User: My target is a DUF190 domain-containing protein from Nitrososphaerota: MQMDCGSFKIKKLKNSLKYYLPRVEGYLEVIKQLSAEFQGMSLIEFDGYFENKIEPAKYVMAEVHLDILDENKIIEQANCIRTQLNQKSLAIQINNELILVDGN

My starting nanobody, numbered sequentially like the target, is: EVKLVESGGGLVQPGGSLRLSCAASGFGFIVKFMAWYRQTPGKQRDLVADILRSGSALYGDSVKGRFTISRDNTKNTVYLQMNSLKPEDTAVYYCTAFVEIEGAGPEVTESWGQGTQVTVSS

Here is the predicted structure of the unmutated complex.
């Protein structure tokens, strides 16, 4: 190929982090906190279907990509988010591992 | 790059109604979430209502049953129908949106309007 498309460089972000936020009071404030903490975030609406329910539970997934990830700090943050949202359990995903953070 | 402009505020008697509008203008973006907040002097901004692109809405407890949020995705506009207004609804109402910039990868940013005054008084 003889086309000159100019020089380029790449930036690889090795880690992905997903927060599965139920759409309950306070969730938008959590999204604001996350958007201030991370320099890139996707927001995706989705429905969580449970076996015996006609209508799904509403969720927003916040996905971030970052180079350096401190797993322990992220899990502690997830527990604070769980408490903020008054939830018994909160799901996050670090790369390919789903982590359920349960309260006592 | 994204500009939010509120309109529709004003003075109204208790029990009256107002309809606020907020239009997102610009190009190269997809509006994900839109919301209305309100603020009285000396207090933090309170969530009034939010609405997802799907039309699914969430309301603050003090406005449930009286306010209705809706959006027109073709105009990138959100509306707040405020009925049965009370003096405690007096505040500056702010429109906010989380937008995704097209072609910038998985990034969202938060934008805010300038606010529109709603006054409920005899």
């Amino acid at each position: 190929m003889q086309m000159d498309c100019g020089s380029f460089k790449i930036k690889k972000l090795k880690n992905s982090l997903k927060y599965y936020l139920p759409r309950v009071e306070g969730y938008l404030e959590v999204i604001k906190q996350l958007s201030a903490e991370f320099q890139g975030m996707s927001l995706i609406e989705f429905d969580g279907y449970f076996e015996n329910k006609i209508e799904p539970a509403k969720y927003v997934m916040a996905e971030v990509h970052l180079d350096i990830l401190d797993e322990n700090k992220i899990i502690e943050q997830a527990n604070c988010i769980r408490t903020q949202l008054n939830q018994k359990s909160l799901a996050i995903q670090i790369n390919n591992e789903l982590i359920l953070v349960d309260g006592n | 790059e994204v500009k939010l402009v509120e309109s529709g505020g004003g003075l109204v008697q208790p029990g009256g109604s107002l309809r606020l509008s907020c239009a997102a203008s610009g190009f190269g973006f997809i509006v994900k979430f839109m919301a209305w907040y309100r603020q009285t002097p000396g207090k933090q901004r309170d969530l009034v209502a939010d609405i997802l692109r799907s039309g699914s809405a969430l309301y603050g407890d003090s406005v449930k049953g009286r306010f209705t949020i809706s959006r027109d995705n073709t105009k990138n506009t959100v509306y707040l129908q405020m009925n049965s207004l009370k003096p405690e609804d007096t505040a500056v109402y702010y429109c906010t949106a989380f937008v995704e910039i097209e072609g910038a990868g998985p990034e969202v940013t938060e934008s805010w309007g300038q606010g529109t005054q709603v006054t409920v008084s005899s």

How does it sit?

Model: Binder Phe33 and Phe98 lie against the target helix bearing Leu28 and Ile31. CDR2 meets target Arg23, Tyr27 and Glu45, while CDR3 follows the strand containing Met41 and Leu43. These structures, and every verdict on binding, are computed rather than measured.

User: Say we engineer F33N+D50K into the binder. Phe33 in CDR1 touches target Ile31, Leu43 and Val60; Asp50 in CDR2 salt-bridges target Arg23 and hydrogen-bonds Tyr27. Gain, loss, or no real change?

Model: A predicted loss. No reliable pose emerges, but lysine may repel Arg23 while asparagine gives up hydrophobic packing.

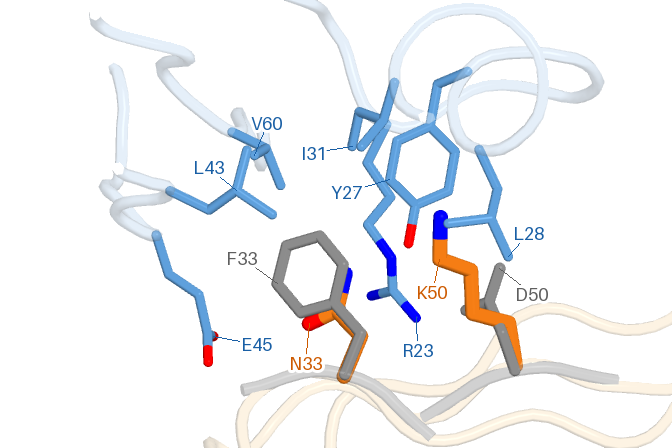
F33N+D50K overlaid on the earlier pose, with old side chains gray, new ones orange and target residues, including Arg23 and Ile31, blue. The close-ups each come from a single predicted structure, whose polar contacts are dashed; some don't hold up in repeat predictions, and the text doesn't count them.

User: Binder Lys32 hydrogen-bonds the target's Leu43 backbone, and Glu107 in CDR3 grazes target Gly40 and Met41. Is my colleague right that K32P+E107I binds more poorly?

Model: Yes, according to the prediction. Its placement is uncertain, though proline cannot supply lysine's hydrogen bond.

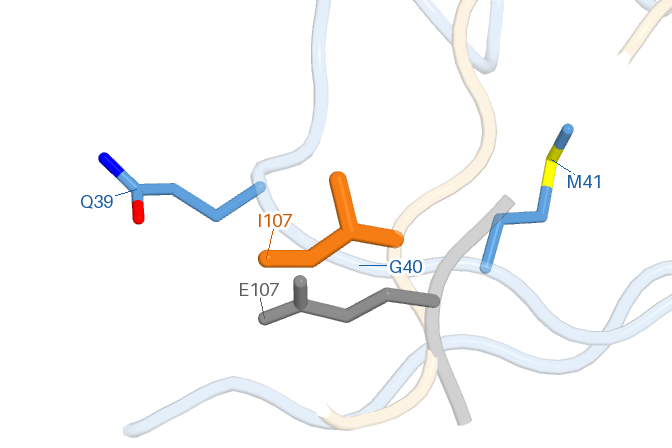
E107I beside target Gln39, Gly40 and Met41.

User: Would you expect K32N+G105L to help? It replaces that same lysine and CDR3's Gly105, which has no lasting contact.

Model: Yes, it should help, and it becomes the template for further mutations. Asn32 only brushes target Leu43, but Leu105 reaches target Leu13, and framework Leu47 meets target Leu28. The added hydrophobic contact may outweigh the lost bond.

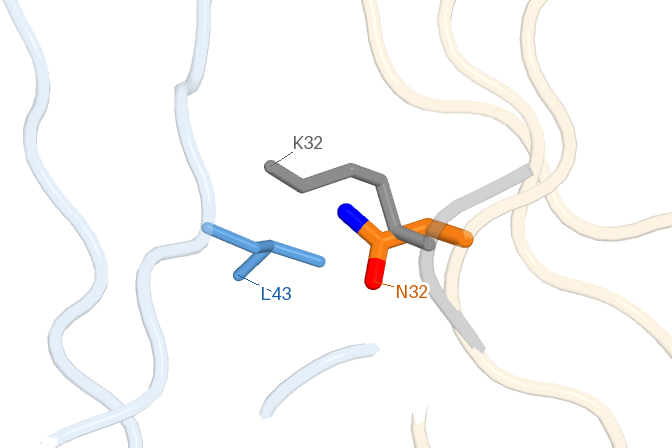
K32N beside target Leu43.

User: Suppose we make F33M+L52Y+S54N. Phe33 covers target Ile31, Leu43 and Val60; in CDR2, Leu52 rests on target Arg23 and Glu45, and Ser54 hydrogen-bonds that glutamate. Gain, loss, or neither?

Model: No real change is predicted, so the template stays. Met33 shifts to target Leu28 and Tyr52 hydrogen-bonds target Tyr27, but position 54 loses its backbone bond and Asp50 its packing. Gains and losses may cancel.

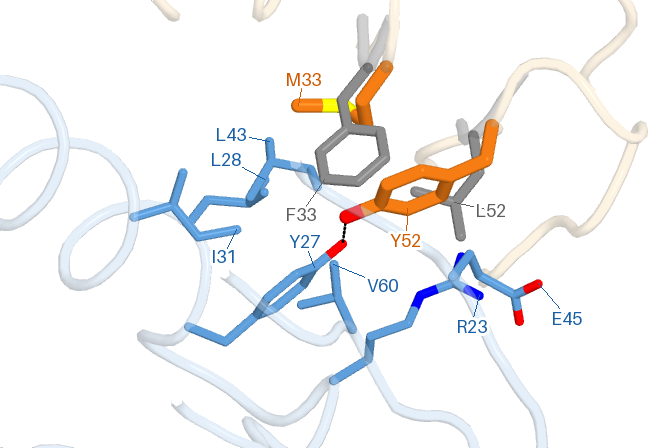
L52Y+F33M among target Tyr27, Leu28, Glu45 and Val60.

User: Binder Pro106 pairs backbone to backbone with target Met41, and Glu107 skims target Gln39. Is P106W+E107S weaker, as my colleague thinks?

Model: Yes, it is predicted to be. The model cannot place it reliably; perhaps proline shapes CDR3 for that pairing.

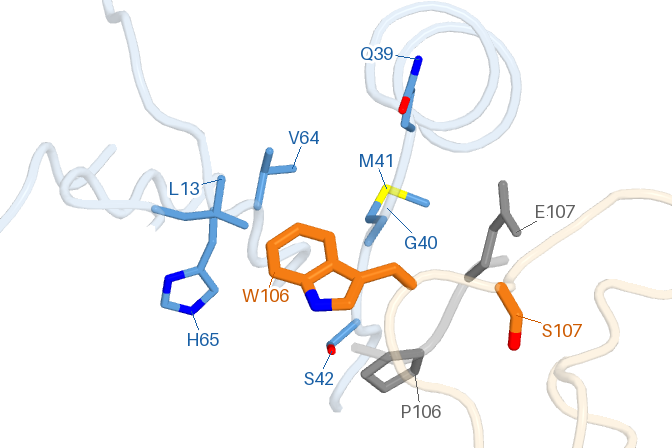
P106W+E107S near target Gln39, Met41 and His65.

User: Should D50K+F98V+E107T improve engagement? Asp50 pairs with target Arg23, CDR3's Phe98 lies on target Leu28, Ile31 and Lys32, and Glu107 grazes target Gln39.

Model: No, it should hinder engagement severely. With no dependable pose, charge reversal and a smaller hydrophobic side chain are only suspects.

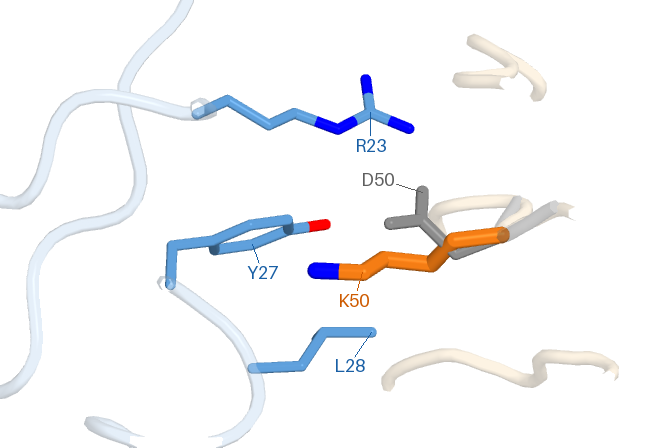
D50K overlaid on the earlier pose, near target Arg23, Tyr27 and Leu28.

User: Say we introduce D50Q+F98Y, at the same salt bridge and helix contact. Gain, loss, or no change?

Model: A large predicted loss, again without a settled pose. Glutamine lacks the charge to pair with target Arg23, and tyrosine's hydroxyl may fit poorly against the helix.

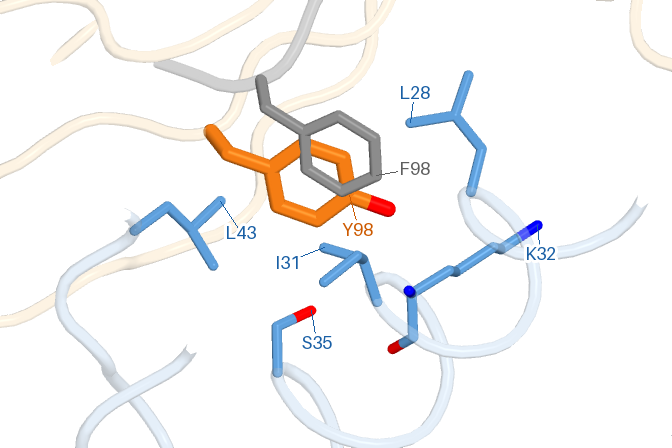
F98Y beside target Leu28, Ile31 and Lys32.

User: My colleague expects F33I+A57T+E107T to bind more poorly. Phe33 contacts target Ile31, Leu43 and Val60, while CDR2's Ala57 and CDR3's Glu107 just reach target Arg23 and Gln39, respectively. Your opinion?

Model: No, predicted binding is much stronger, making this the template. Ile33 sits against target Leu28 and Val60, Thr107 settles on target Gln39, and Leu52 also reaches Val60. Thr57 stays peripheral. Closer fit is plausible, but no single mutation can take the credit.

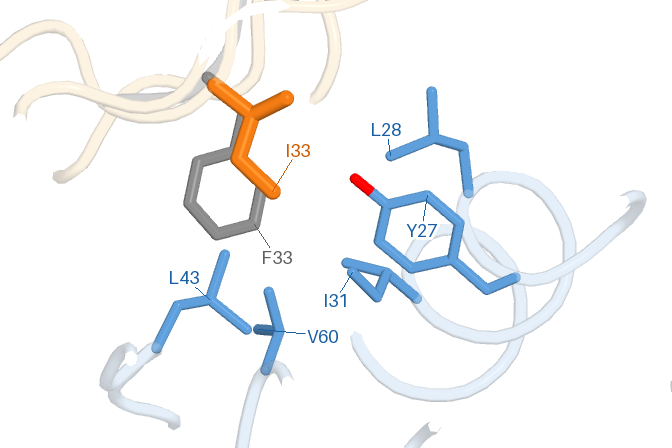
F33I among target Leu28, Ile31 and Val60.

User: Would S56E+V108Y help? Ser56 in CDR2 hydrogen-bonds target Arg23, and Val108 in CDR3 nestles among target Ser35, Met41 and Leu43.

Model: No, it should hinder engagement greatly. Glu56 salt-bridges target Lys58 but approaches target Glu45 and Asp47, which probably repel it. Tyr108 loses the Ser35 contact and may be too bulky.

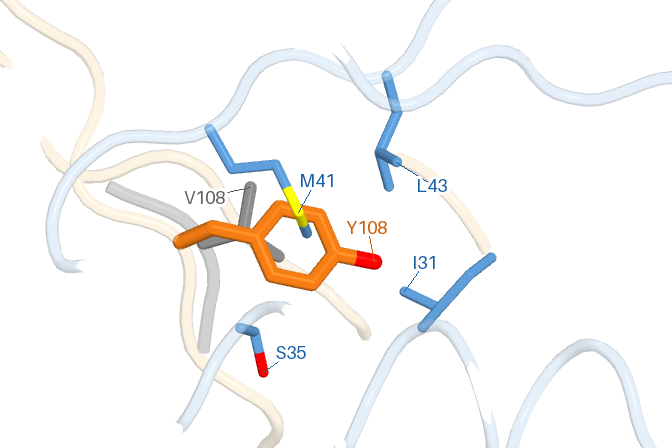
V108Y near target Ser35, Met41 and Leu43.

User: Imagine T57A+F98Y, where Thr57 grazes target Arg23 and Phe98 covers target Leu28, Ile31 and Lys32. Gain, loss, or neither?

Model: A computed loss. Ala57 remains marginal, while Tyr98 hydrogen-bonds the helix backbone but stops packing against target Leu28, apparently a poor trade.

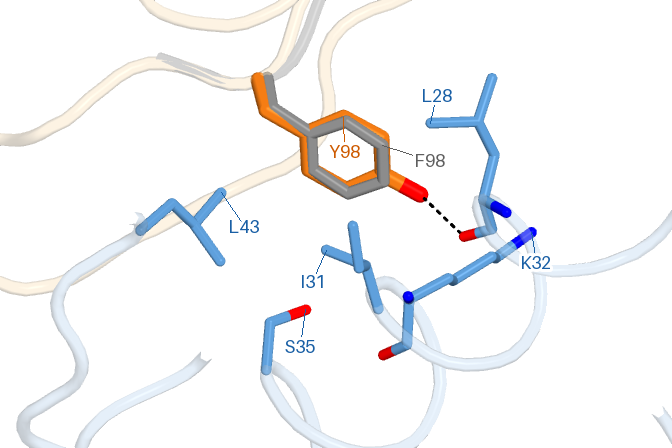
F98Y against target Leu28, Ile31 and Lys32.

User: S54Y+F98Y changes that helix-facing phenylalanine and the serine bonded to target Glu45. Is it weaker, as my colleague suspects?

Model: Yes, far weaker in the model. Tyr54 hardly reaches Glu45, and Tyr98 again swaps packing on target Leu28 for a backbone bond. Losing the serine's bonds probably adds to the cost.

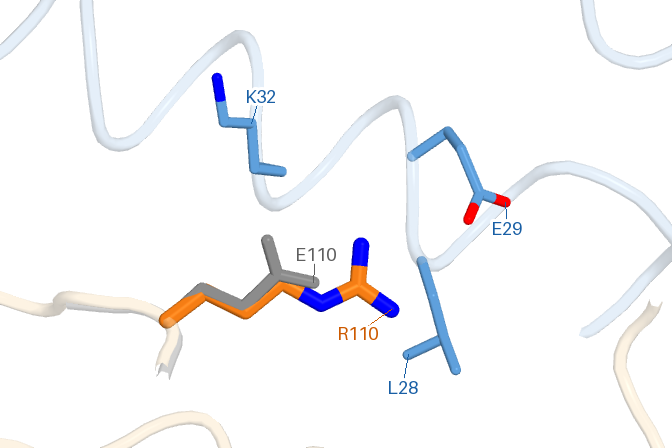
F98Y with target Leu28, Lys32 and Leu43.

User: Would you expect S54T+T57V+E110R to help? Ser54 bonds to target Glu45, Thr57 brushes target Arg23, and CDR3's Glu110 salt-bridges target Lys32.

Model: No, it should hinder engagement. Arg110 pairs with target Glu29 instead, Thr54 loses the backbone bond, and Val57 stays peripheral. Binder Leu47 and Thr107 also lose their packing, so the new bridge seemingly cannot compensate.

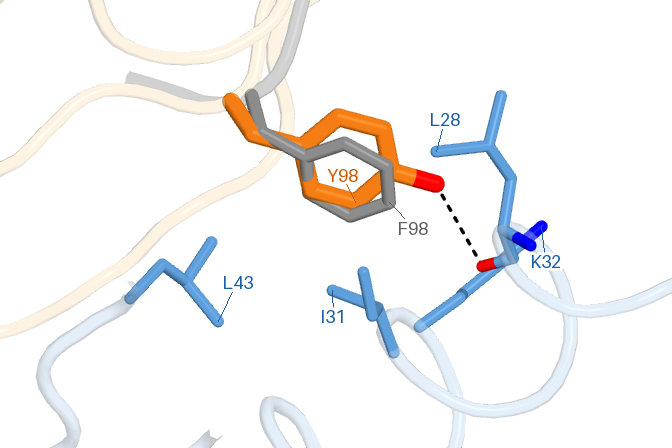
E110R near target Glu29 and Lys32.

User: Say we engineer D50I+L58Y. Both CDR2 residues contact target Arg23, Asp50 by salt bridge and Leu58 by packing. Gain, loss, or no change?

Model: A large predicted loss. No trustworthy pose explains it, though isoleucine can make neither of aspartate's polar contacts.

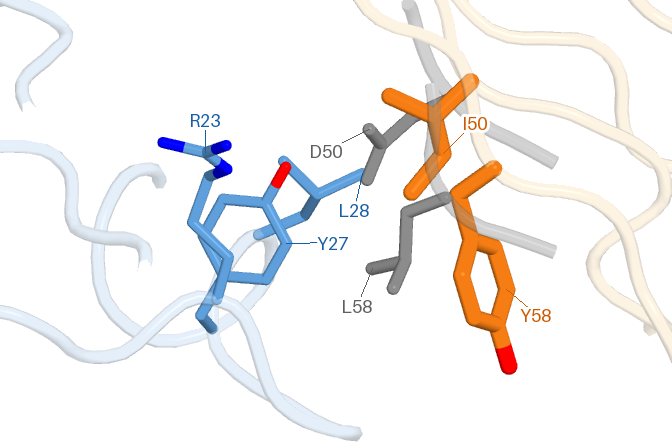
D50I+L58Y beside target Arg23, Tyr27 and Leu28.

User: Binder Asn32 rests on target Leu43, CDR3's Glu100 grazes it, and Ser56 bonds to target Arg23. Does N32G+S56N+E100R bind more poorly, as my colleague believes?

Model: Yes, the prediction agrees. Gly32 and Arg100 make no stable contact, and Asn56 leaves Arg23 for target Ala57. The interface probably loosens.

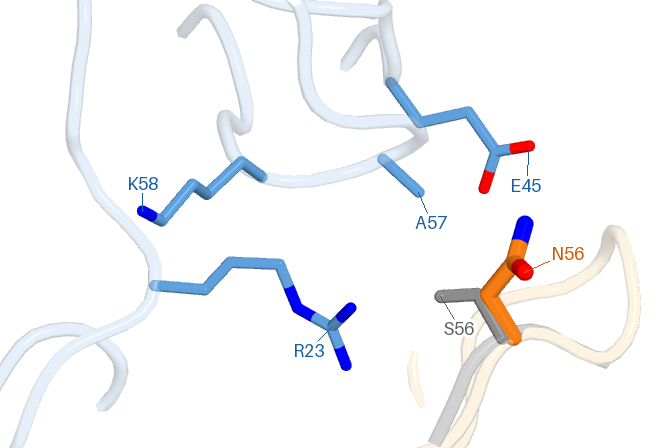
S56N near target Arg23, Ala57 and Lys58.

User: Would N32K+T57A help? Asn32 leans on target Leu43, and Thr57 just reaches target Arg23.

Model: Yes, it should help, and this mutant, restoring two starting residues, becomes the template. Lys32 both touches Leu43 and bonds to its backbone, while binder Leu52 and Ser56 meet target Lys58. Ala57 remains marginal, so lysine seems the likelier contributor, though it is not isolated.

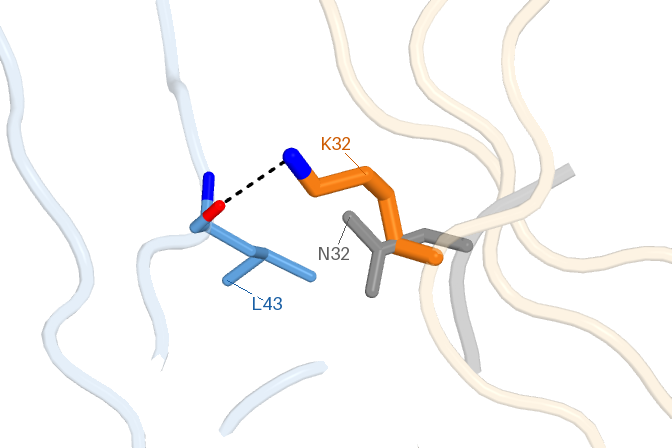
N32K beside target Leu43.

User: Suppose we add L58I+T107R. Leu58 lies against target Arg23 and Tyr27, and Thr107 against target Gln39. Gain, loss, or neither?

Model: No real change is predicted, and the template stands. Ile58 keeps only Arg23 and Arg107 makes glancing contact, but binder Glu100 gains a bond to the target's Leu43 backbone, perhaps compensating.

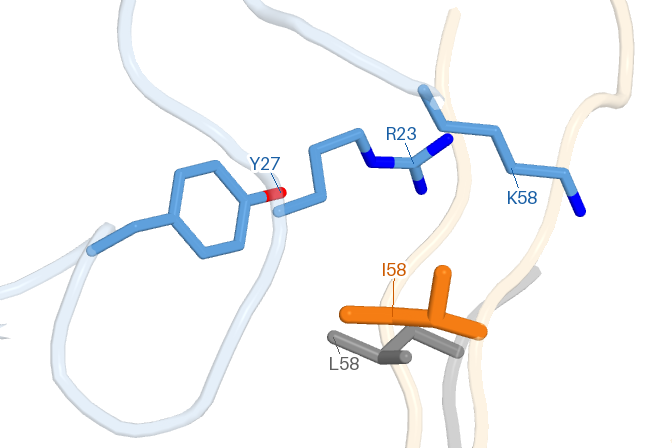
L58I near target Arg23, Tyr27 and Lys58.

User: D50Y+S54D replaces the binder's partners for target Arg23 and Glu45. Is my colleague right to expect poorer binding?

Model: Yes, predicted binding is far poorer. The pose is unresolved, but tyrosine cannot form the salt bridge, and Asp54 may repel Glu45.

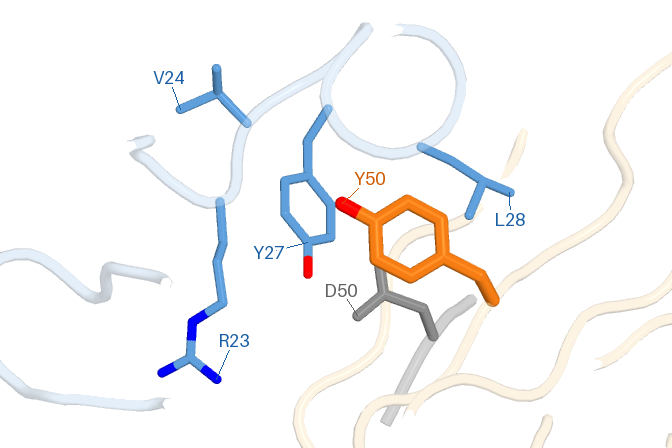
D50Y beside target Arg23, Val24 and Tyr27.

User: Would K32P+E100S help? Binder Lys32 bonds to the target's Leu43 backbone, and Glu100 now bonds to target Ser42.

Model: No, it should hinder engagement. Pro32 still touches Leu43, but Ser100 has no steady partner. Losing both hydrogen bonds is a likely cause.

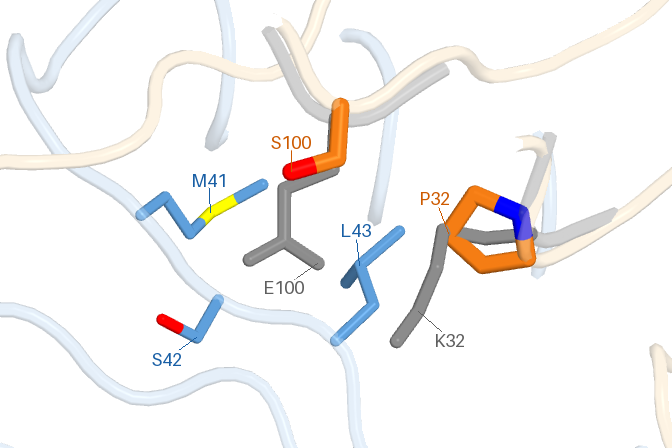
K32P+E100S along target Met41, Ser42 and Leu43.

User: Which design comes out best?

Model: The one carrying F33I+G105L+E107T, predicted to bind far better than the start: EVKLVESGGGLVQPGGSLRLSCAASGFGFIVKIMAWYRQTPGKQRDLVADILRSGSALYGDSVKGRFTISRDNTKNTVYLQMNSLKPEDTAVYYCTAFVEIEGALPTVTESWGQGTQVTVSS

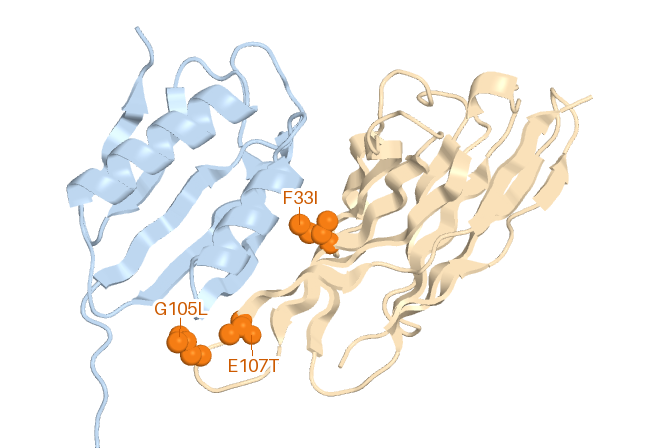
The final complex, with target pale blue, binder pale orange and side chains differing from the start as orange spheres.

User: What does this target want from a binder?

Model: The predictions favor a polar anchor in CDR2: acidic Asp50 for target Arg23 and Tyr27, and small Ser54 and Ser56 for target Glu45 and Arg23. Against the helix, they favor hydrophobic Ile33 and Phe98, with Glu110 pairing with target Lys32. Along the strand, binder Lys32, Glu100 and Pro106 supply hydrogen bonds, while Leu105, Thr107 and compact Val108 add packing.

They disfavor replacing Asp50, as well as tyrosine at binder 98, proline at 32, acids at 54 or 56, and bulky aromatics at 54, 106 or 108. Because every mutant combines mutations, each of these preferences remains an inference.